# Mutating a minibinder against a ribosomal subunit interface protein

Target, a ribosomal subunit interface protein from Bacteria candidate phyla: MKVTIKATNLDLTPEVKGAIEEKIATLDKFVSHINAPVEAFVEVAVETRHRKKGKIYYAEANIKVPGEIIRSEAREENIYKAINTVKDELQALLKKYKENQRA

Starting minibinder, 93 residues: ERERRRAAERLVRQFRRILREAAGFGGRPLPARLKREIRRLQGDIEAYLNRFPGVNPDSEVLAAQWAFLFGLRHGEVRFERFDLAAMDRKLAQ

Predicted starting complex, target first:
């Protein structure tokens, strides 16, 4: 699927961008049955903690499918962990979406 | 069905208002206040699609609006790139 990535308060280096694209690409098999364009819209950000005990990394992803937007977000101490959490949640939601379409 | 159609109509009206406000900036960067309003509308569209699942002219229009608002909020598209006439034709079906 096509992936659009936007970042706030962090550098979207080729390494980070590639990791996000790779994780989102693992979802392709759960939307392969859709006879229409499927797009992913990803936002990542660094958020300042109140006590400055470290950075909080925000990630969200929205999968645009026919007539629906399937969304997940996560906050973790590591950007790669945040992206992986989002990917896992999207996988579960896409499986449910696919199952509901077979009725 | 009447409830679903009324909710879609409210969101489409909000979308038109957002485009008119964006037009007032003539291609200049949108102010933070308008970007927050755009994000709020995106959230309301998400809630609508979750509440009323299914593919129909209303849901297709609202999903297209959501994607356009993403680009608009991030400065990737200009307000005049949205085809309002095509939207109106689709909603009339």
């Amino acid at each position: 699927m096509k992936v659009t990535i936007k970042a706030t308060n962090l550098d979207l280096t080729p390494e980070v961008k590639g990791a996000i694209e790779e994780k989102i690409a693992t979802l392709d098999k759960f939307v392969s049955h859709i006879n229409a364009p499927v797009e992913a819209f990803v936002e990542v950000a660094v958020e300042t903690r109140h006590r400055k005990k470290g950075k909080i990394y925000y990630a969200e992803a929205n999968i645009k499918v026919p007539g629906e937007i399937i969304r997940s977000e996560a906050r973790e101490e590591n950007i790669y962990k945040a992206i992986n959490t989002v990917k896992d949640e999207l996988q579960a939601l896409l499986k449910k979406y696919k199952e509901n379409q077979r009725a | 069905e009447r409830e679903r159609r009324r909710a879609a109509e409210r969101l489409v009206r909000q979308f038109r208002r957002i485009l008119r406000e964006a037009a007032g900036f003539g291609g200049r960067p949108l102010p933070a206040r308008l970007k927050r309003e755009i994000r709020r509308l995106q959230g309301d569209i998400e809630a609508y699609l979750n509440r009323f699942p299914g593919v129909n002219p209303d849901s297709e229009v609202l999903a297209a609006q959501w994607a356009f608002l993403f680009g608009l909020r991030h400065g990737e598209v200009r307000f005049e790139r949205f085809d309002l006439a095509a939207m109106d034709r689709k909603l009339a079906q």

The site lies mostly on the target's strands. It combines hydrophobic F41 and I69 with acidic E43, E60 and E68 and basic K6, K64 and R71, beside a loop containing P66 and G67. The binder meets it with helices 2 and 3 and nearby loops.

All structures and binding changes here are computed predictions, not measurements. Each design is built on and compared with the current lead, initially the starting minibinder, and mutations always refer to the binder.

## R39W/E46N/L49R/G54E

On binder helix 2, R39 forms a salt bridge with target E60, E46 pairs with target R71 and touches I69, and L49 rests on target E68 and I69. Binder loop residue G54 grazes target G67. If R39W/E46N/L49R/G54E were made, would predicted binding suffer?

Prediction: Yes, severely. The binder cannot be placed reliably, so its new contacts are unknown. Lost charge pairing may contribute, but no single mutation can be blamed.

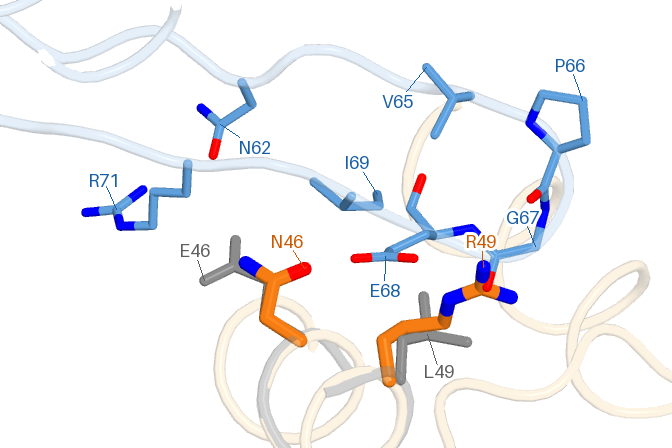
L49R and E46N overlaid on the earlier design's pose, with old side chains gray, new ones orange, and target N62, V65, P66, G67, E68, I69 and R71 blue. In every panel, a dashed line is a polar contact in that particular model; some don't hold up in repeat predictions, and the text doesn't count them.

## R73Y

R73, on binder helix 3, forms a salt bridge with target E43. Statement: R73Y would impair modelled recognition of the target. True?

Prediction: True, recognition would be impaired. No dependable pose emerges. Tyrosine has no positive charge to offer target E43, which probably explains the loss.

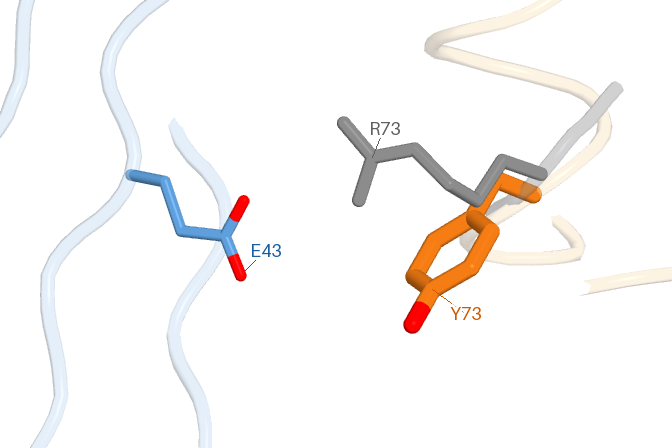
R73Y beside target E43.

## E46D/A67V/F70L/R73I

Binder E46 meets target I69 and R71. On helix 3, A67 touches target F41 and K64, F70 covers target K6, F41 and E43, and R73 pairs with that same E43. Is E46D/A67V/F70L/R73I expected to increase affinity?

Prediction: No; a large decrease is expected, and the binder's placement is uncertain. Losing an aromatic ring and a positive charge together may weaken the hold of helix 3.

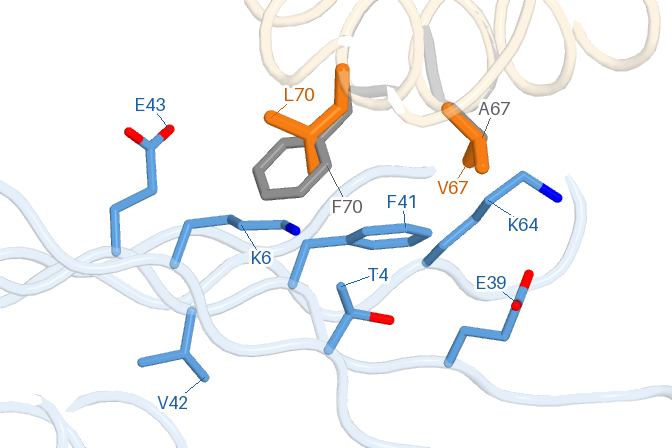
F70L and A67V overlaid on the earlier pose, with target T4, K6, E39, F41, V42, E43 and K64.

## L49M/A64V/F70L/R73L

Binder L49 lies against target E68 and I69, while A64 on helix 3 just reaches target K64. Binder F70 covers target K6, F41 and E43, and binder R73 pairs with the last of these. Would modelled binding suffer with L49M/A64V/F70L/R73L?

Prediction: Yes, greatly, and no trustworthy pose remains. This design again removes the binder's F70 ring and R73 charge, suggesting a shared cause without isolating one.

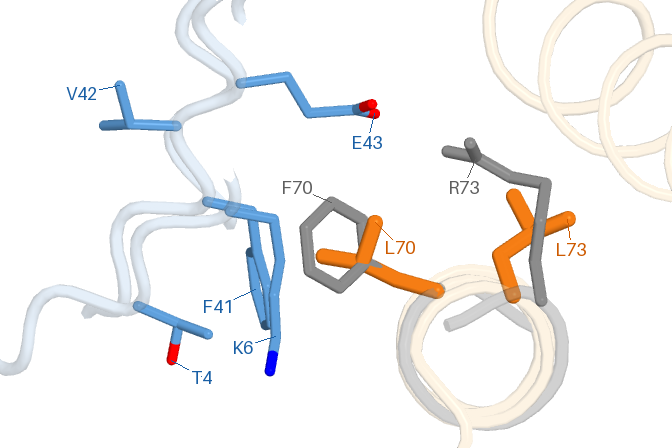
F70L and R73L overlaid on the earlier pose, with target T4, K6, F41, V42 and E43.

## G43D

G43, on binder helix 2, makes no consistent contact with the target. Statement: G43D would impair predicted recognition. True?

Prediction: Not true; recognition would improve. Binder D43 forms a salt bridge with target R71, and binder R39 gains one with target E43. These pairs may explain the gain, as may replacing a flexible glycine within a helix. G43D joins the current lead.

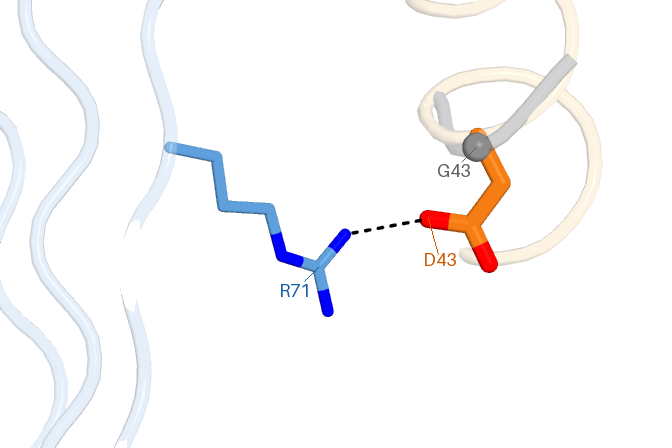
G43D beside target R71.

## E46R

In the current lead, E46 on helix 2 has a salt bridge with target R71. Is the charge reversal E46R expected to increase affinity?

Prediction: Yes, a large increase is expected. Binder R46 lies along target I69 and R71, despite the latter's like charge, and binder D43 loses its bridge to R71. Charge pairing does not explain this result. Arginine's long side chain may fit better, or removing an acid near binder D43 may help. E46R is carried forward.

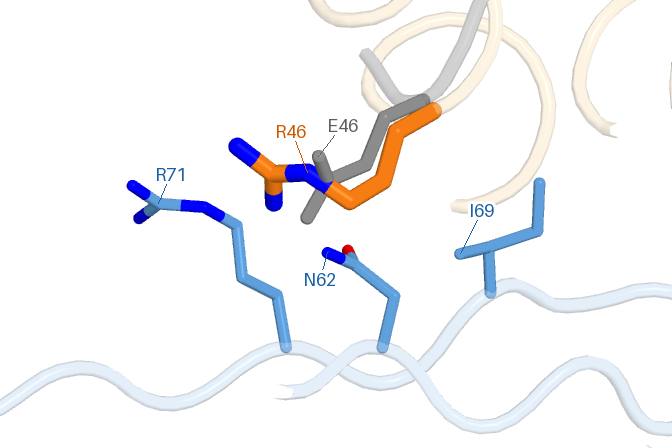
E46R with target N62, I69 and R71.

## R46I/V55S/A63P/F70I

Binder R46 rests on target I69 and R71, and loop residue V55 on target P66. On helix 3, A63 brushes target K64 and F70 covers target K6, F41 and E43. If R46I/V55S/A63P/F70I were made, would predicted binding suffer?

Prediction: Yes, severely. The complex is too uncertain to read contacts from. Proline may distort helix 3 while the other mutations reduce packing, but their effects cannot be separated.

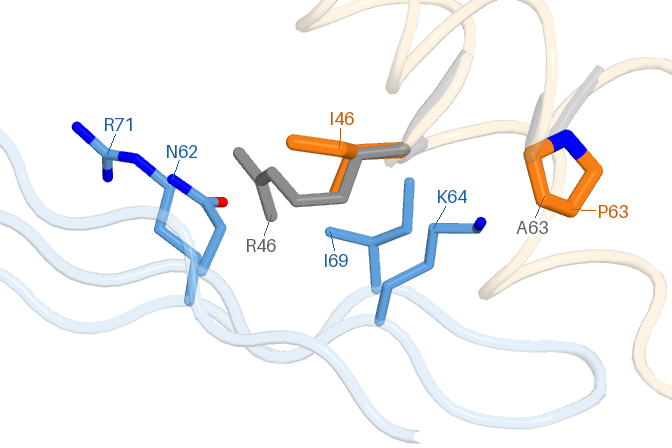
R46I and A63P overlaid on the earlier pose, with target N62, K64, I69 and R71.

## R39L/V55E/H74S/E76F

Binder R39 bridges target E43 and E60, and V55 touches target P66. H74 on helix 3 contacts target K6 and hydrogen-bonds to E43, while binder loop residue E76 pairs with K6. Statement: R39L/V55E/H74S/E76F would impair modelled recognition. True?

Prediction: True, it would be impaired. Binder L39 has no lasting contact, E55 still touches target P66, and S74 keeps only target K6. Binder F76 spreads over target T4, I5 and K6, and binder F70 also reaches T4. The added packing apparently fails to repay the lost salt bridges and hydrogen bond.

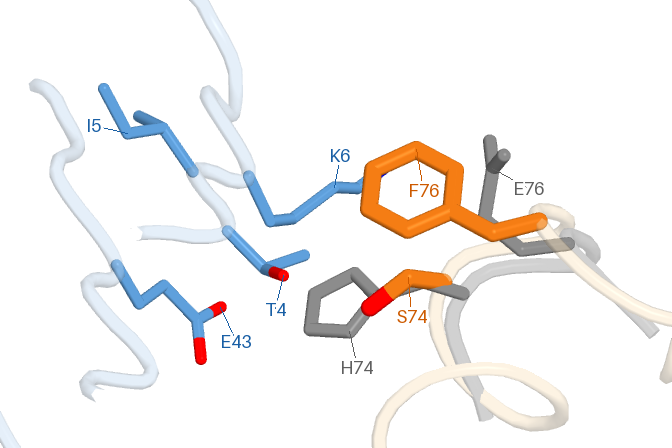
E76F and H74S with target T4, I5, K6 and E43.

## R39N/R46S/V55W/W66L

Binder R39 pairs with target E43 and E60, R46 lies on target I69 and R71, and V55 meets target P66. W66 on helix 3 spans target F41, N62 and I69. Is R39N/R46S/V55W/W66L expected to increase affinity?

Prediction: No; a steep decrease is expected, with no reliable placement. Leucine may be too small to span the target's hydrophobic patch, although W66L is not tested alone.

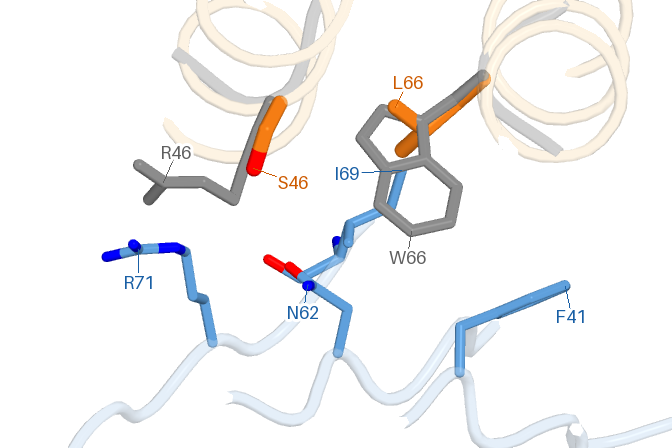
R46S and W66L overlaid on the earlier pose, with target F41, N62, I69 and R71.

## V55P

Binder V55, in the loop between helices 2 and 3, sits against target P66. Would predicted binding suffer with V55P?

Prediction: Yes, it would suffer. Binder P55 leaves target P66 and only skims G67. Proline's constrained backbone may keep the loop from making the hydrophobic contact that valine supplies.

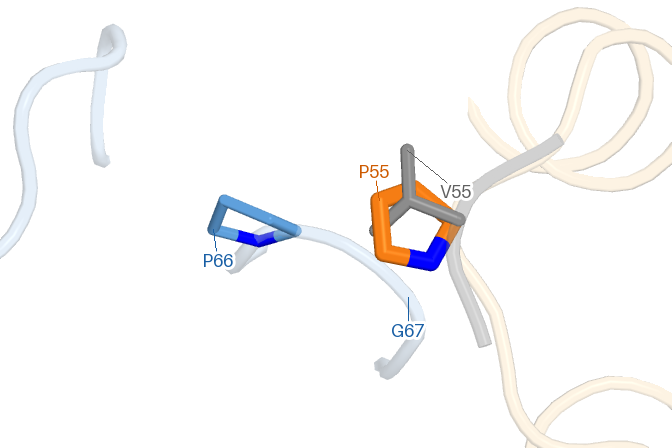
V55P with target P66 and G67.

## H74Q

Binder H74 touches target K6 and E43 and hydrogen-bonds to the latter. Statement: H74Q would impair predicted recognition. True?

Prediction: True, recognition would weaken. Binder Q74 keeps target K6 but loses E43, as serine does here. Glutamine can donate hydrogen bonds too, so histidine's advantage probably lies in how its ring positions the donor.

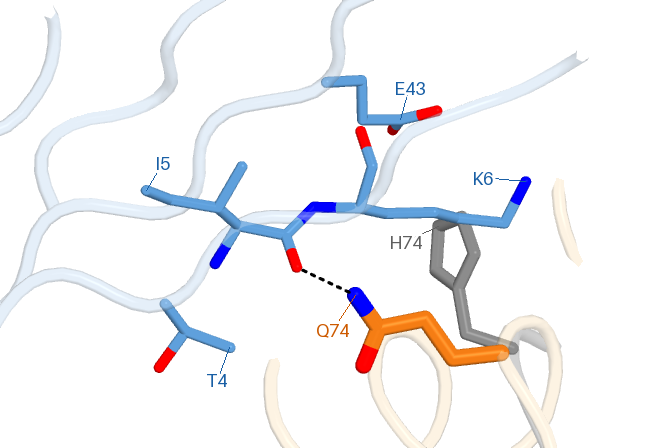
H74Q with target T4, I5, K6 and E43.

## E1G/A63Q/F70W/R81S

Binder loop residues E1 and R81 have no stable target contacts. Binder A63 grazes target K64, and F70 covers target K6, F41 and E43. Is E1G/A63Q/F70W/R81S expected to increase affinity?

Prediction: Yes, an increase is expected. Binder Q63 fits against target K64 and G67 and hydrogen-bonds to the backbone of V65, G67 and E68. Binder W70 keeps the old contacts, reaches target T4 and hydrogen-bonds to E43. Binder R46 gains a hydrogen bond to the target backbone at I69, while binder G1 and S81 remain unengaged. Positions 63 and 70 are plausible contributors, but this design cannot separate them. All four mutations enter the current lead.

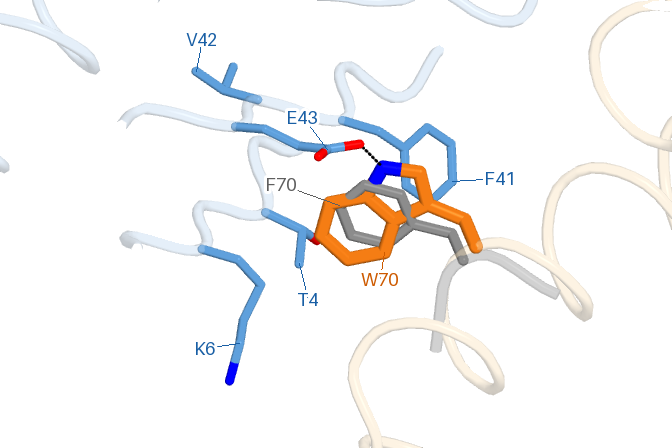
F70W with target T4, K6, F41, V42 and E43.

## R39K/R46G/L49E/A67S

Binder R39 bridges target E43 and E60, R46 engages target I69 and R71, L49 lies on target E68 and I69, and A67 touches target K64. If R39K/R46G/L49E/A67S were made, would modelled binding suffer?

Prediction: No, it would hold about steady, and the current lead stays. Binder K39 keeps the bridge to target E60, G46 hardly reaches target I69, and E49 retains leucine's contacts. Binder Q63 loses target G67, and W70 loses its hydrogen bond to target E43.

New interactions may compensate: binder S67 hydrogen-bonds to target K64, binder G54 makes a backbone hydrogen bond with target G67, and binder D43 pairs again with target R71, though near the like charge of E60. Arginine at binder position 46 appears dispensable in this setting.

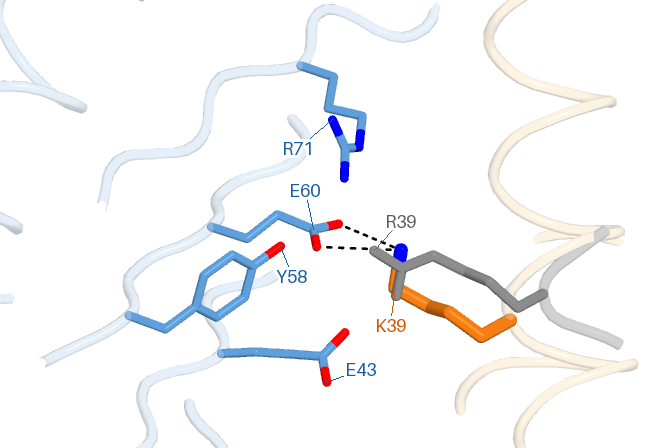
R39K with target E43, Y58, E60 and R71.

## W70F

Binder W70 covers target T4, K6, F41 and E43, with a hydrogen bond to E43. Statement: the reversion W70F would impair predicted recognition. True?

Prediction: Not true; recognition stays about level. Binder F70 gives up target T4 and the hydrogen bond but keeps the rest, suggesting that the packing shared by both aromatic residues is what counts. The current lead retains W70.

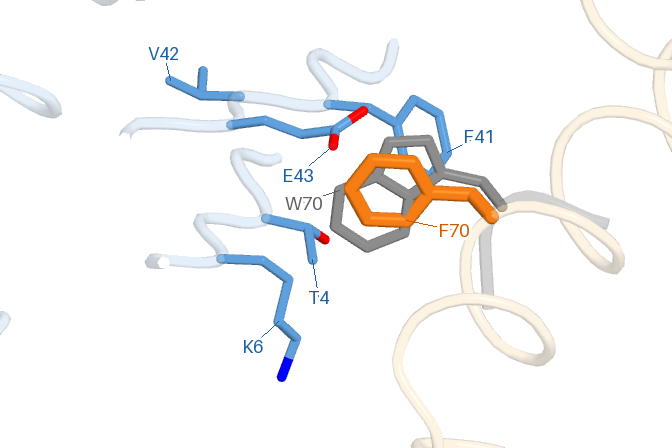
W70F with target T4, K6, F41, V42 and E43.

## L49D

L49 on binder helix 2 rests against target E68 and I69. Is L49D expected to increase affinity?

Prediction: No; a decrease is expected. Binder D49 touches target G67 and E68 but loses I69, and binder Q63 shifts from target G67 to I69, dropping a hydrogen bond. Since glutamate is tolerated here alongside other mutations, aspartate's shorter reach may matter more than its charge.

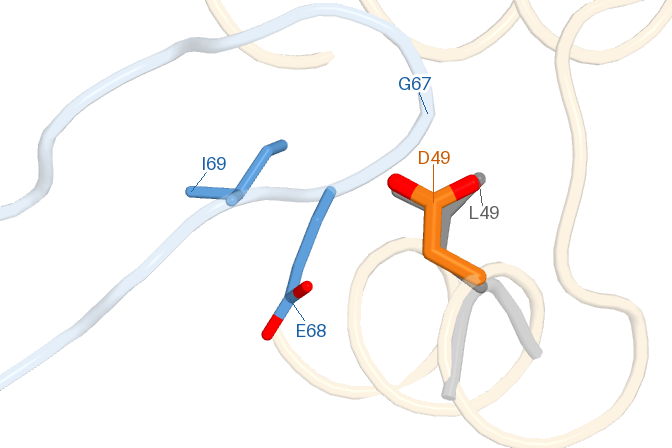
L49D with target G67, E68 and I69.

## A67M/R73K/H74S/E76P

Binder A67 touches target K64, R73 and H74 both bond to target E43, and H74 and E76 both contact target K6. Would predicted binding suffer with A67M/R73K/H74S/E76P?

Prediction: Yes, greatly. Binder M67 lies on target F41 and K64, K73 only grazes target K6, S74 hydrogen-bonds to that lysine, and P76 disengages. Binder positions 70, 73 and 74 all lose target E43. That loss, with the missing salt bridge to target K6, probably outweighs the new contacts.

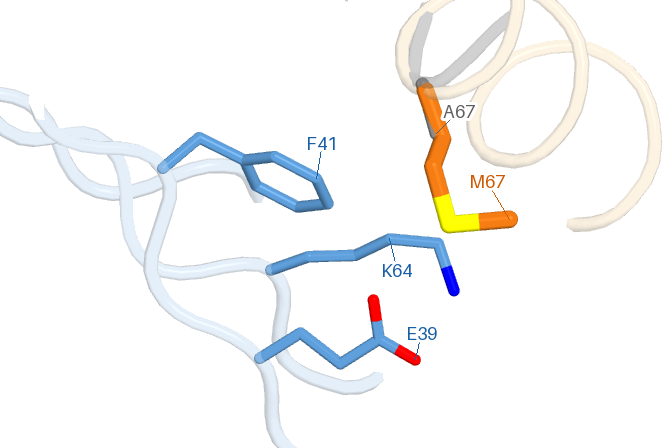
A67M with target E39, F41 and K64.

## Q63L

Binder Q63 touches target K64 and G67 and hydrogen-bonds to the backbone of V65, G67 and E68. Statement: Q63L would impair modelled recognition. True?

Prediction: Not true; recognition stays much the same. Binder L63 loses the hydrogen bonds but packs against target K64, G67 and I69, while binder L49 loses I69. Hydrophobic packing seems able to replace the polar contacts, so filling this space may matter most. The current lead retains Q63.

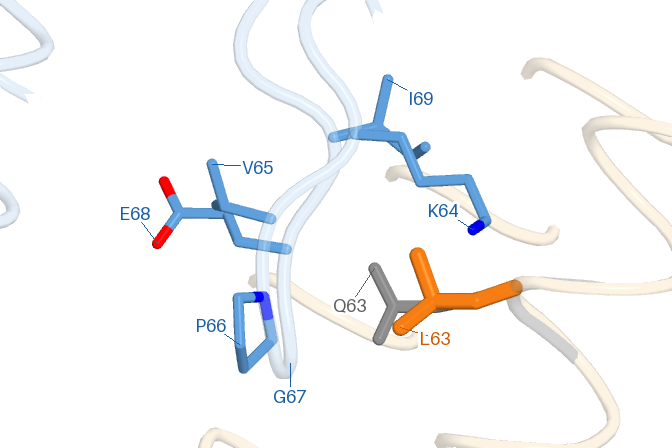
Q63L with target K64, V65, P66, G67, E68 and I69.

## What does this target want from a binder?

The best design carries E1G/G43D/E46R/A63Q/F70W/R81S. It is predicted to bind far better than the start, with a confidently modelled interface.

Its sequence: GRERRRAAERLVRQFRRILREAAGFGGRPLPARLKREIRRLQDDIRAYLNRFPGVNPDSEVLQAQWAFLWGLRHGEVRFESFDLAAMDRKLAQ

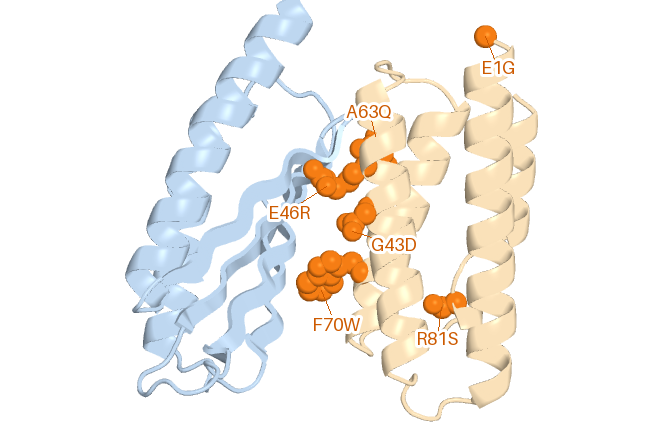
The whole final complex, with the target pale blue, the binder pale orange, and side chains that differ from the start as orange spheres.

The predictions favor an aromatic center on binder helix 3, with W66 over target F41 and I69 and either tryptophan or phenylalanine at position 70. Every design lacking one of these rings fares far worse, though each has other mutations too. Beside this center, target E43 wants polar partners: replacing binder R73 with tyrosine or H74 with glutamine lowers predicted binding. A positive side chain at binder position 39 for target E60 and an acid at 76 for target K6 also appear useful, on evidence from combined mutations.

On helix 2, the predictions favor aspartate over glycine at 43, arginine over glutamate at 46, and a side chain at 49 long enough to reach target I69. Near the target's loop, they favor valine at binder position 55 and accept glutamine or leucine at 63. They disfavor aspartate at 49, proline at 55, and trading the polar contacts around target E43 and K6 for extra hydrophobic bulk.